The target is an SCP-2 sterol transfer family protein from Pseudoruegeria.

Target sequence: MSEFIEKVVNGFNKNLGGKEIDASFKFVFPEGTVLVDQSGAREEDGPADCTLTMKSETFIGLIKGEVNPAKAFMLGKIKISGNVMQARKLGELLG

Starting minibinder sequence: MSAPEANLTPAQRRADREFERFVRRQLRENAGDPAIVRMFRRNEEASEAGWLLHLLIRLYRGQ

Every structure and outcome here is a computed prediction, and none has been measured in the lab.

Round 1: What happens when binder tyrosine 60 is swapped to phenylalanine? The tyrosine sits against the target's Val8, Gly11, Phe12, Phe59 and Ile63, and hydrogen bonds to its Lys7 backbone.

Result: Predicted binding is about the same, so the starting design remains the incumbent, the best so far. Phenylalanine keeps the same packing without the Lys7 bond, suggesting that the hydroxyl adds little.

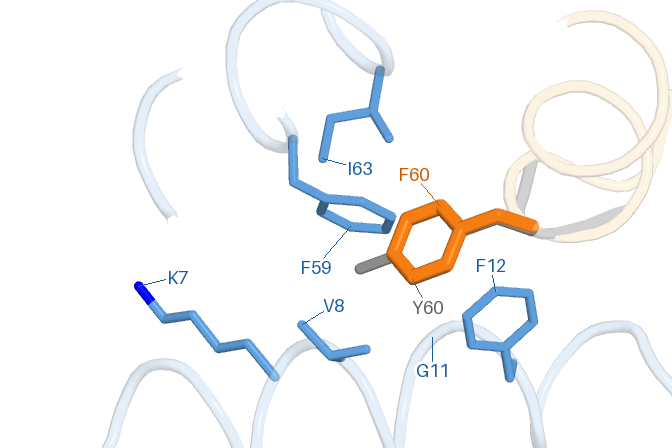
Tyrosine 60 (gray) to phenylalanine (orange), with target residues including Lys7, Phe12 and Phe59 in blue. The close-ups each come from a single predicted structure, whose polar contacts are dashed; the text follows the consensus of the predictions, so the two can differ.

Round 2: What about phenylalanine 40 to methionine? This ring, in the binder's third helix, rests on target Ala70.

Result: Predicted binding is far weaker, and the swap is dropped. The variant cannot be placed reliably on the target. A flexible methionine may fail to supply the support of a rigid ring.

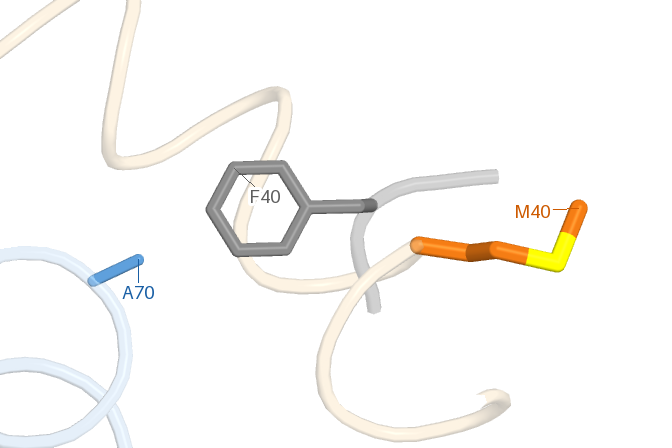
Phenylalanine 40 to methionine, overlaid on the incumbent's pose beside target Ala70.

Round 3: Does arginine 58 to glutamine make a difference? From the binder's fourth helix, the arginine hydrogen bonds to the backbone of target Leu94.

Result: Predicted binding hardly moves, and arginine stays. Glutamine makes no lasting target contact, so that hydrogen bond appears dispensable.

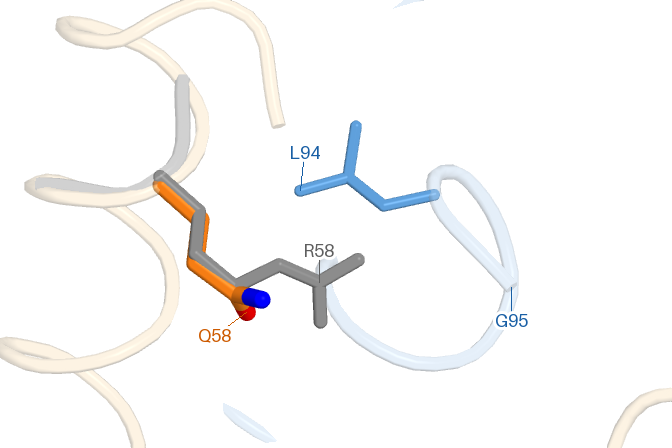
Arginine 58 to glutamine, near target Leu94 and Gly95.

Round 4: How do methionine 1 to isoleucine and leucine 56 to tyrosine fare together? The binder's first residue touches target Arg88, while its Leu56, in the fourth helix, nestles among the target's Phe25, Phe27, Leu52 and Leu90.

Result: The pair gives much weaker predicted binding, with no dependable bound arrangement, and is discarded. Tyrosine may be too large and polar for that greasy pocket, although neither swap is tried alone.

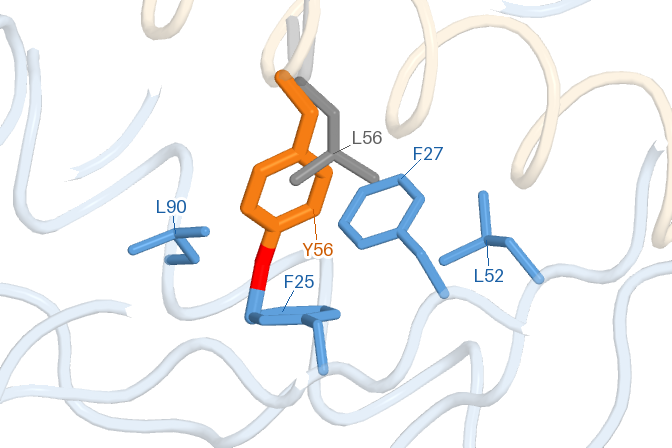
Leucine 56 to tyrosine, among target Phe25, Phe27, Leu52 and Leu90.

Round 5: What comes of serine 47 to arginine? The serine lies in the binder's fourth helix and has no consistent contact with the target.

Result: Predicted binding is far stronger, and Arg47 joins the incumbent. The arginine finds no steady partner on the target either, and binder Ile36 loses touch with target Lys71. The contacts do not explain this gain.

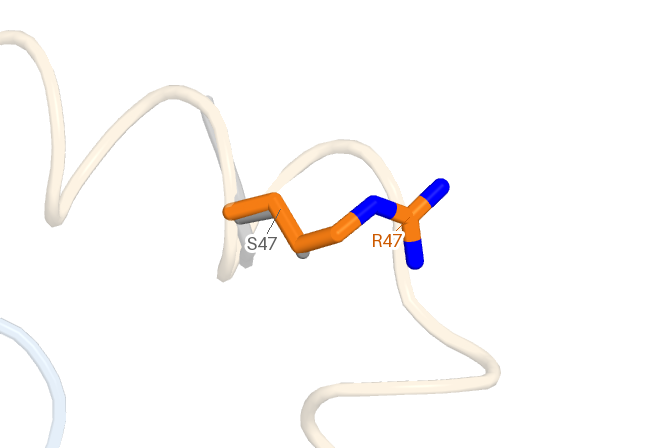
Serine 47 to arginine, with no target residue close enough to draw.

Round 6: How does the design respond to isoleucine 57 to valine? This fourth-helix residue leans on the target's Leu62 and Ile63.

Result: There is no real change in predicted binding, and isoleucine is retained. Valine reaches both partners, so the extra carbon seems unnecessary. Elsewhere, binder Gln12 gains a hydrogen bond to target Glu92, and binder Phe22 meets target Pro69.

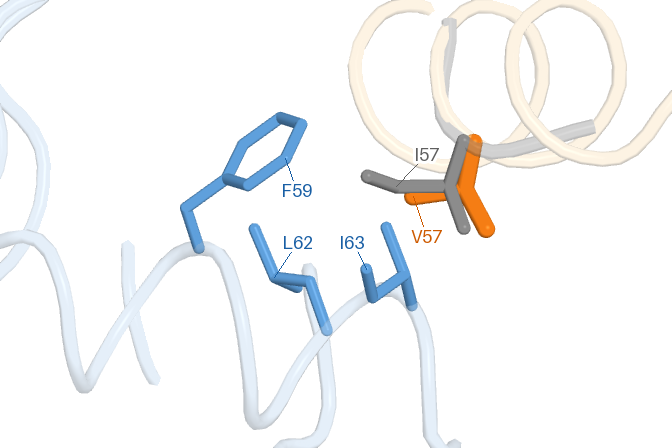
Isoleucine 57 to valine, beside target Phe59, Leu62 and Ile63.

Round 7: What does asparagine 30 to aspartate do? The asparagine, in the binder's second helix, only grazes the target's Asn68 and Lys71.

Result: Predicted binding is weaker, so the incumbent stands. Aspartate hydrogen bonds to target Asn68, and binder Asp16 gains a salt bridge with target Arg88. The cost of partly shielding a charge from water may outweigh these additions.

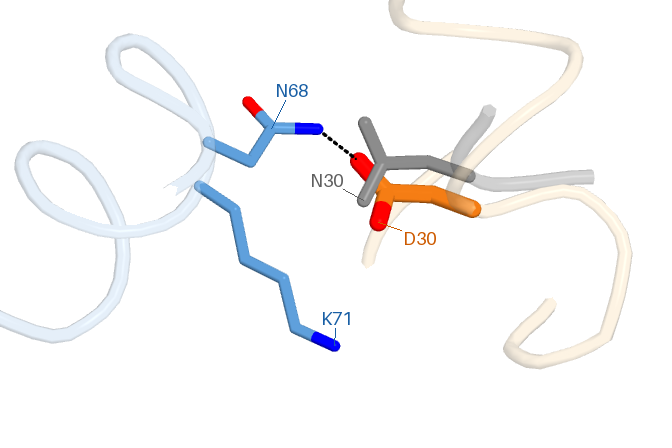
Asparagine 30 to aspartate, near target Asn68 and Lys71.

Round 8: What if glutamate 48 to glutamine is paired with arginine 61 to leucine? Both sit in the binder's fourth helix. Glu48 brushes target Val84 and Ala87, while Arg61 lies against target Ile63 and hydrogen bonds to its backbone.

Result: Predicted binding comes out stronger, and both swaps carry forward. Gln48 now rests against target Met85, while Leu61 only skims target Asn15 and Ile63. Removing charges beside a largely nonpolar surface may help, but the credit cannot be assigned to either swap.

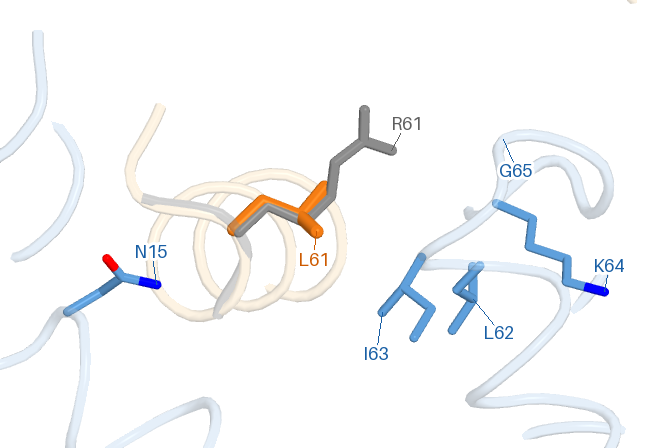
Arginine 61 to leucine, with target Asn15 and Leu62 through Gly65.

Round 9: Does aspartate 16 to asparagine matter? In the incumbent, this second-helix residue has no regular partner on the target.

Result: Predicted binding stays level, and aspartate remains. Asparagine does not engage the target either, which fits a position where the charge matters little.

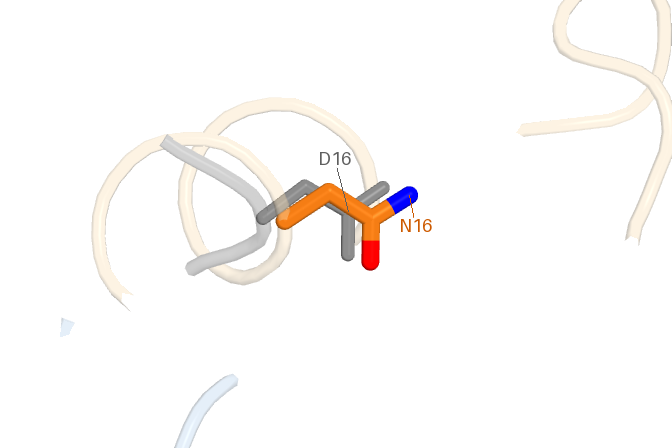
Aspartate 16 to asparagine, with no target residue within drawing range.

Round 10: What follows from leucine 53 to glutamine? The leucine extends from the binder's fourth helix to the target's Leu52, Pro69, Ile78 and Ile80.

Result: Far weaker predicted binding rules the swap out, and no trustworthy pose emerges. The likely problem is burying a polar amide among hydrocarbon side chains that cannot hydrogen bond with it.

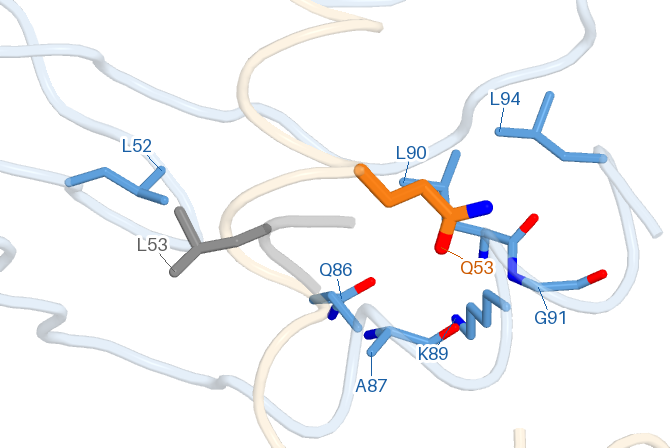
Leucine 53 to glutamine, overlaid on the incumbent's pose, with target residues including Leu52, Ala87, Leu90 and Leu94.

Round 11: How about isoleucine 36 to aspartate together with arginine 58 to serine? Binder Ile36, in the third helix, currently touches target Lys71, Met74 and Leu75. Binder Arg58 contacts target Leu94 and bonds to its backbone.

Result: Predicted binding is much weaker, and neither swap is kept. Asp36 forms a salt bridge with Lys71 but gives up the nonpolar packing, Ser58 holds no target contact, and binder Asn30 loses a hydrogen bond to target Asn68. Since glutamine is tolerated at position 58, suspicion falls on the aspartate, though serine could also destabilize its helix.

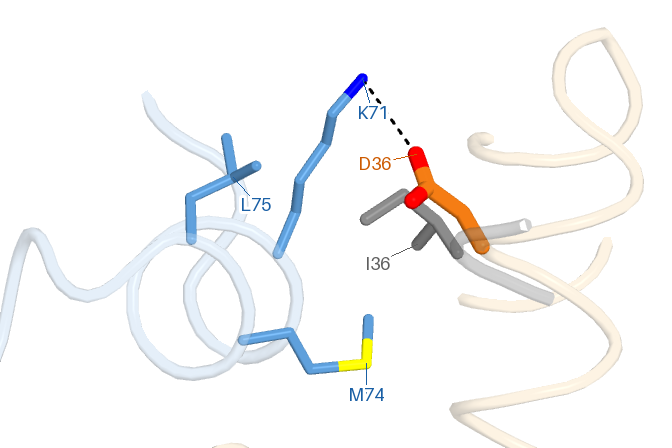
Isoleucine 36 to aspartate, beside target Lys71, Met74 and Leu75.

Round 12: What is the effect of asparagine 30 to phenylalanine? In the incumbent, the asparagine hydrogen bonds to target Asn68.

Result: The swap makes predicted binding stronger, and Phe30 enters the incumbent. Its ring lies across target Asn68, Lys71 and Met74. Meanwhile, binder Gln26 loses contact with target Ala70, and binder Ile36 with target Met74 and Leu75. Taken with the aspartate result, this suggests that broad packing suits the spot better than a polar bond.

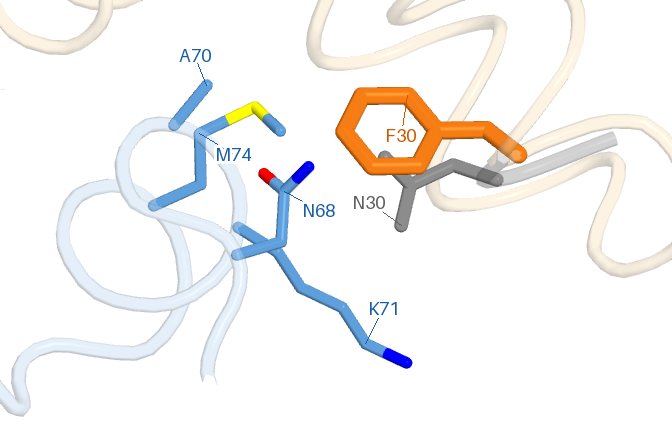
Asparagine 30 to phenylalanine, with target Asn68, Ala70, Lys71 and Met74.

Round 13: Where do glutamate 18 to alanine and tyrosine 60 to serine lead? Binder Glu18, in the second helix, scarcely reaches target Gly95. Binder Tyr60 still occupies the site lined by target Val8, Gly11, Phe12, Phe59 and Ile63.

Result: Predicted binding is weaker by a wide margin, the binder's placement becomes uncertain, and both swaps are dropped. Losing the ring probably leaves that site unfilled, but an effect of the alanine cannot be excluded.

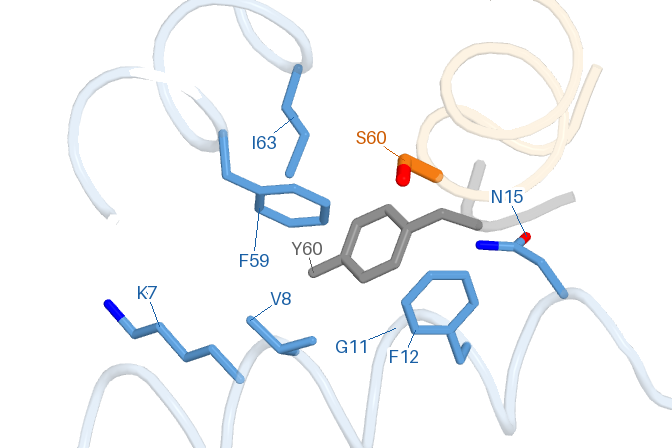
Tyrosine 60 to serine, with target residues including Val8, Phe12, Phe59 and Ile63.

Round 14: What does tyrosine 60 to isoleucine do on its own? Besides its ring contacts and its bond to target Lys7, the tyrosine uses its backbone to hydrogen bond with target Asn15.

Result: Predicted binding is weaker, and tyrosine stays. Isoleucine preserves the Asn15 bond and most of the packing, but loses Val8 and the Lys7 bond. Phenylalanine manages without that bond, so the ring's reach and flat shape are the likelier loss.

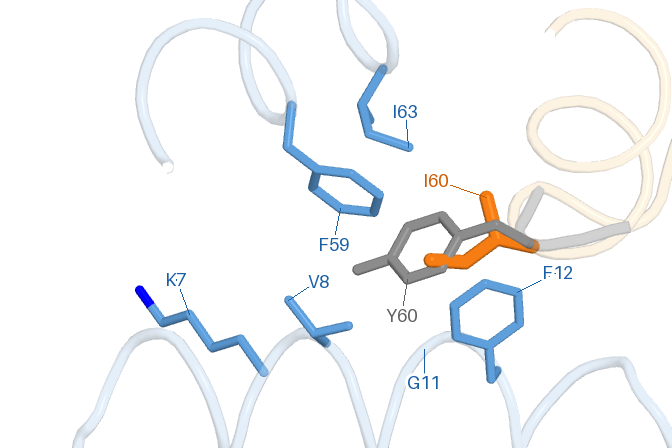
Tyrosine 60 to isoleucine, near target Lys7, Val8, Phe12 and Phe59.

Round 15: How does tyrosine 60 to phenylalanine play out in the current incumbent? The binder has changed since the first round, but the tyrosine has the same target partners.

Result: Once again predicted binding is essentially unchanged, and the incumbent holds. Phenylalanine keeps everything except the Lys7 bond, and binder Arg14 gains a hydrogen bond to the backbone of target Gly95. The ring again looks more important than its hydroxyl.

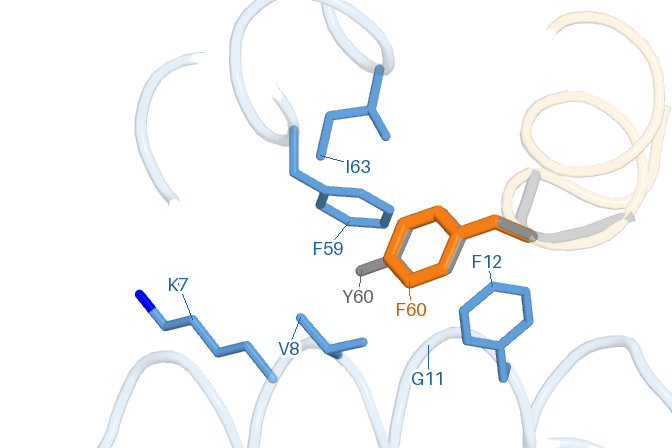
Tyrosine 60 to phenylalanine, among target Lys7, Val8, Gly11, Phe12, Phe59 and Ile63.

Round 16: Does glutamate 45 to aspartate change anything? This residue in the binder's fourth helix rests against target Phe73.

Result: Predicted binding is comparable, so glutamate is kept. The shorter acid still reaches Phe73, which may be why it is tolerated, even though binder Gln48 and Trp51 lose their respective contacts with target Met85 and Ala87.

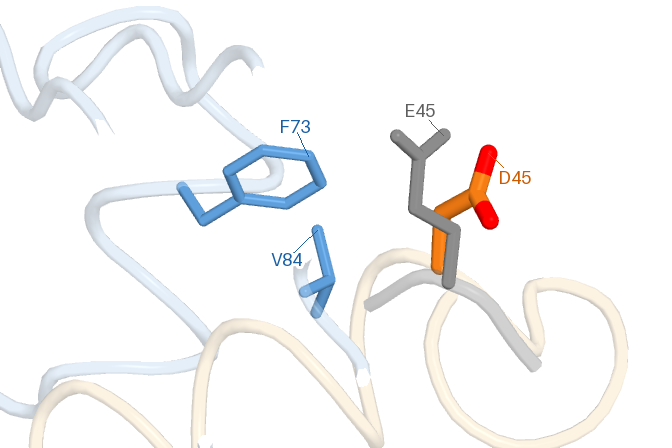
Glutamate 45 to aspartate, near target Phe73 and Val84.

Round 17: What about leucine 61 to methionine? Near the end of the binder's fourth helix, the leucine makes only glancing contact with target Asn15 and Ile63.

Result: Predicted binding holds steady, and leucine remains. Methionine settles against Ile63, but extra packing at this edge of the interface seems to count for little.

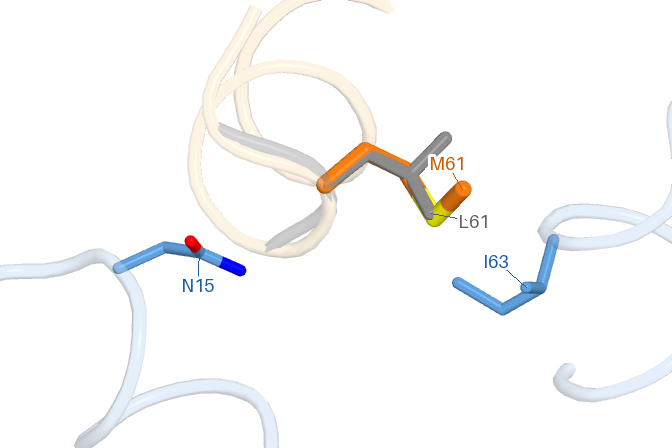
Leucine 61 to methionine, beside target Asn15 and Ile63.

The best design overall is the incumbent from round 12, with far stronger predicted binding than the start. It carries asparagine 30 to phenylalanine, serine 47 to arginine, glutamate 48 to glutamine and arginine 61 to leucine.

Final sequence: MSAPEANLTPAQRRADREFERFVRRQLREFAGDPAIVRMFRRNEEARQAGWLLHLLIRLYLGQ

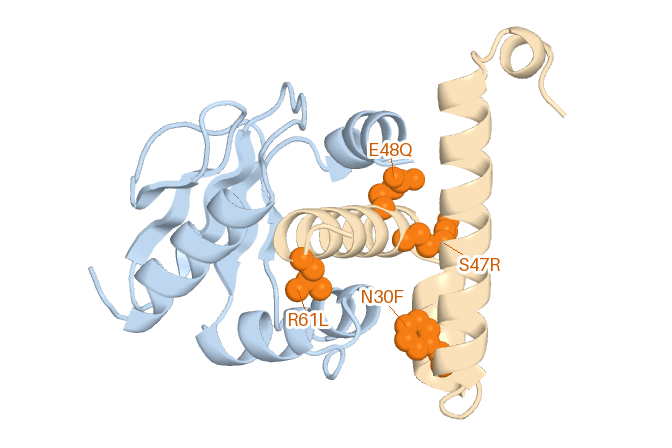
The final complex, with the target in pale blue, the binder in pale orange and the side chains that differ from the start as orange spheres.

So what does this target want? The predictions favor a binder helix with a broad nonpolar face, here Leu52, Leu53, Leu55, Leu56, Ile57, Leu59 and Tyr60. Position 53 favors a hydrophobic side chain, position 57 accepts isoleucine or valine, and position 60 does best with an aromatic ring, with or without a hydroxyl. A second patch, spanning the target's Asn68 to Met74, favors phenylalanine at binder positions 30 and 40, alongside hydrogen bonds from binder Gln26 and Glu29.

Around that core, the predictions favor the binder's Gln48 and Leu61 as a pair, and Arg47 for reasons the contacts do not reveal. Binder positions 16, 45, 58 and 61 tolerate modest swaps. The changes to avoid are a polar side chain at 53, aspartate at 30, and loss of the ring at 40 or 60. Tyrosine at 56 and aspartate at 36 are also suspect, though each appears only in a paired swap. In these models, a new hydrogen bond or salt bridge is no guarantee of stronger binding, and well-fitted nonpolar packing is the better guide.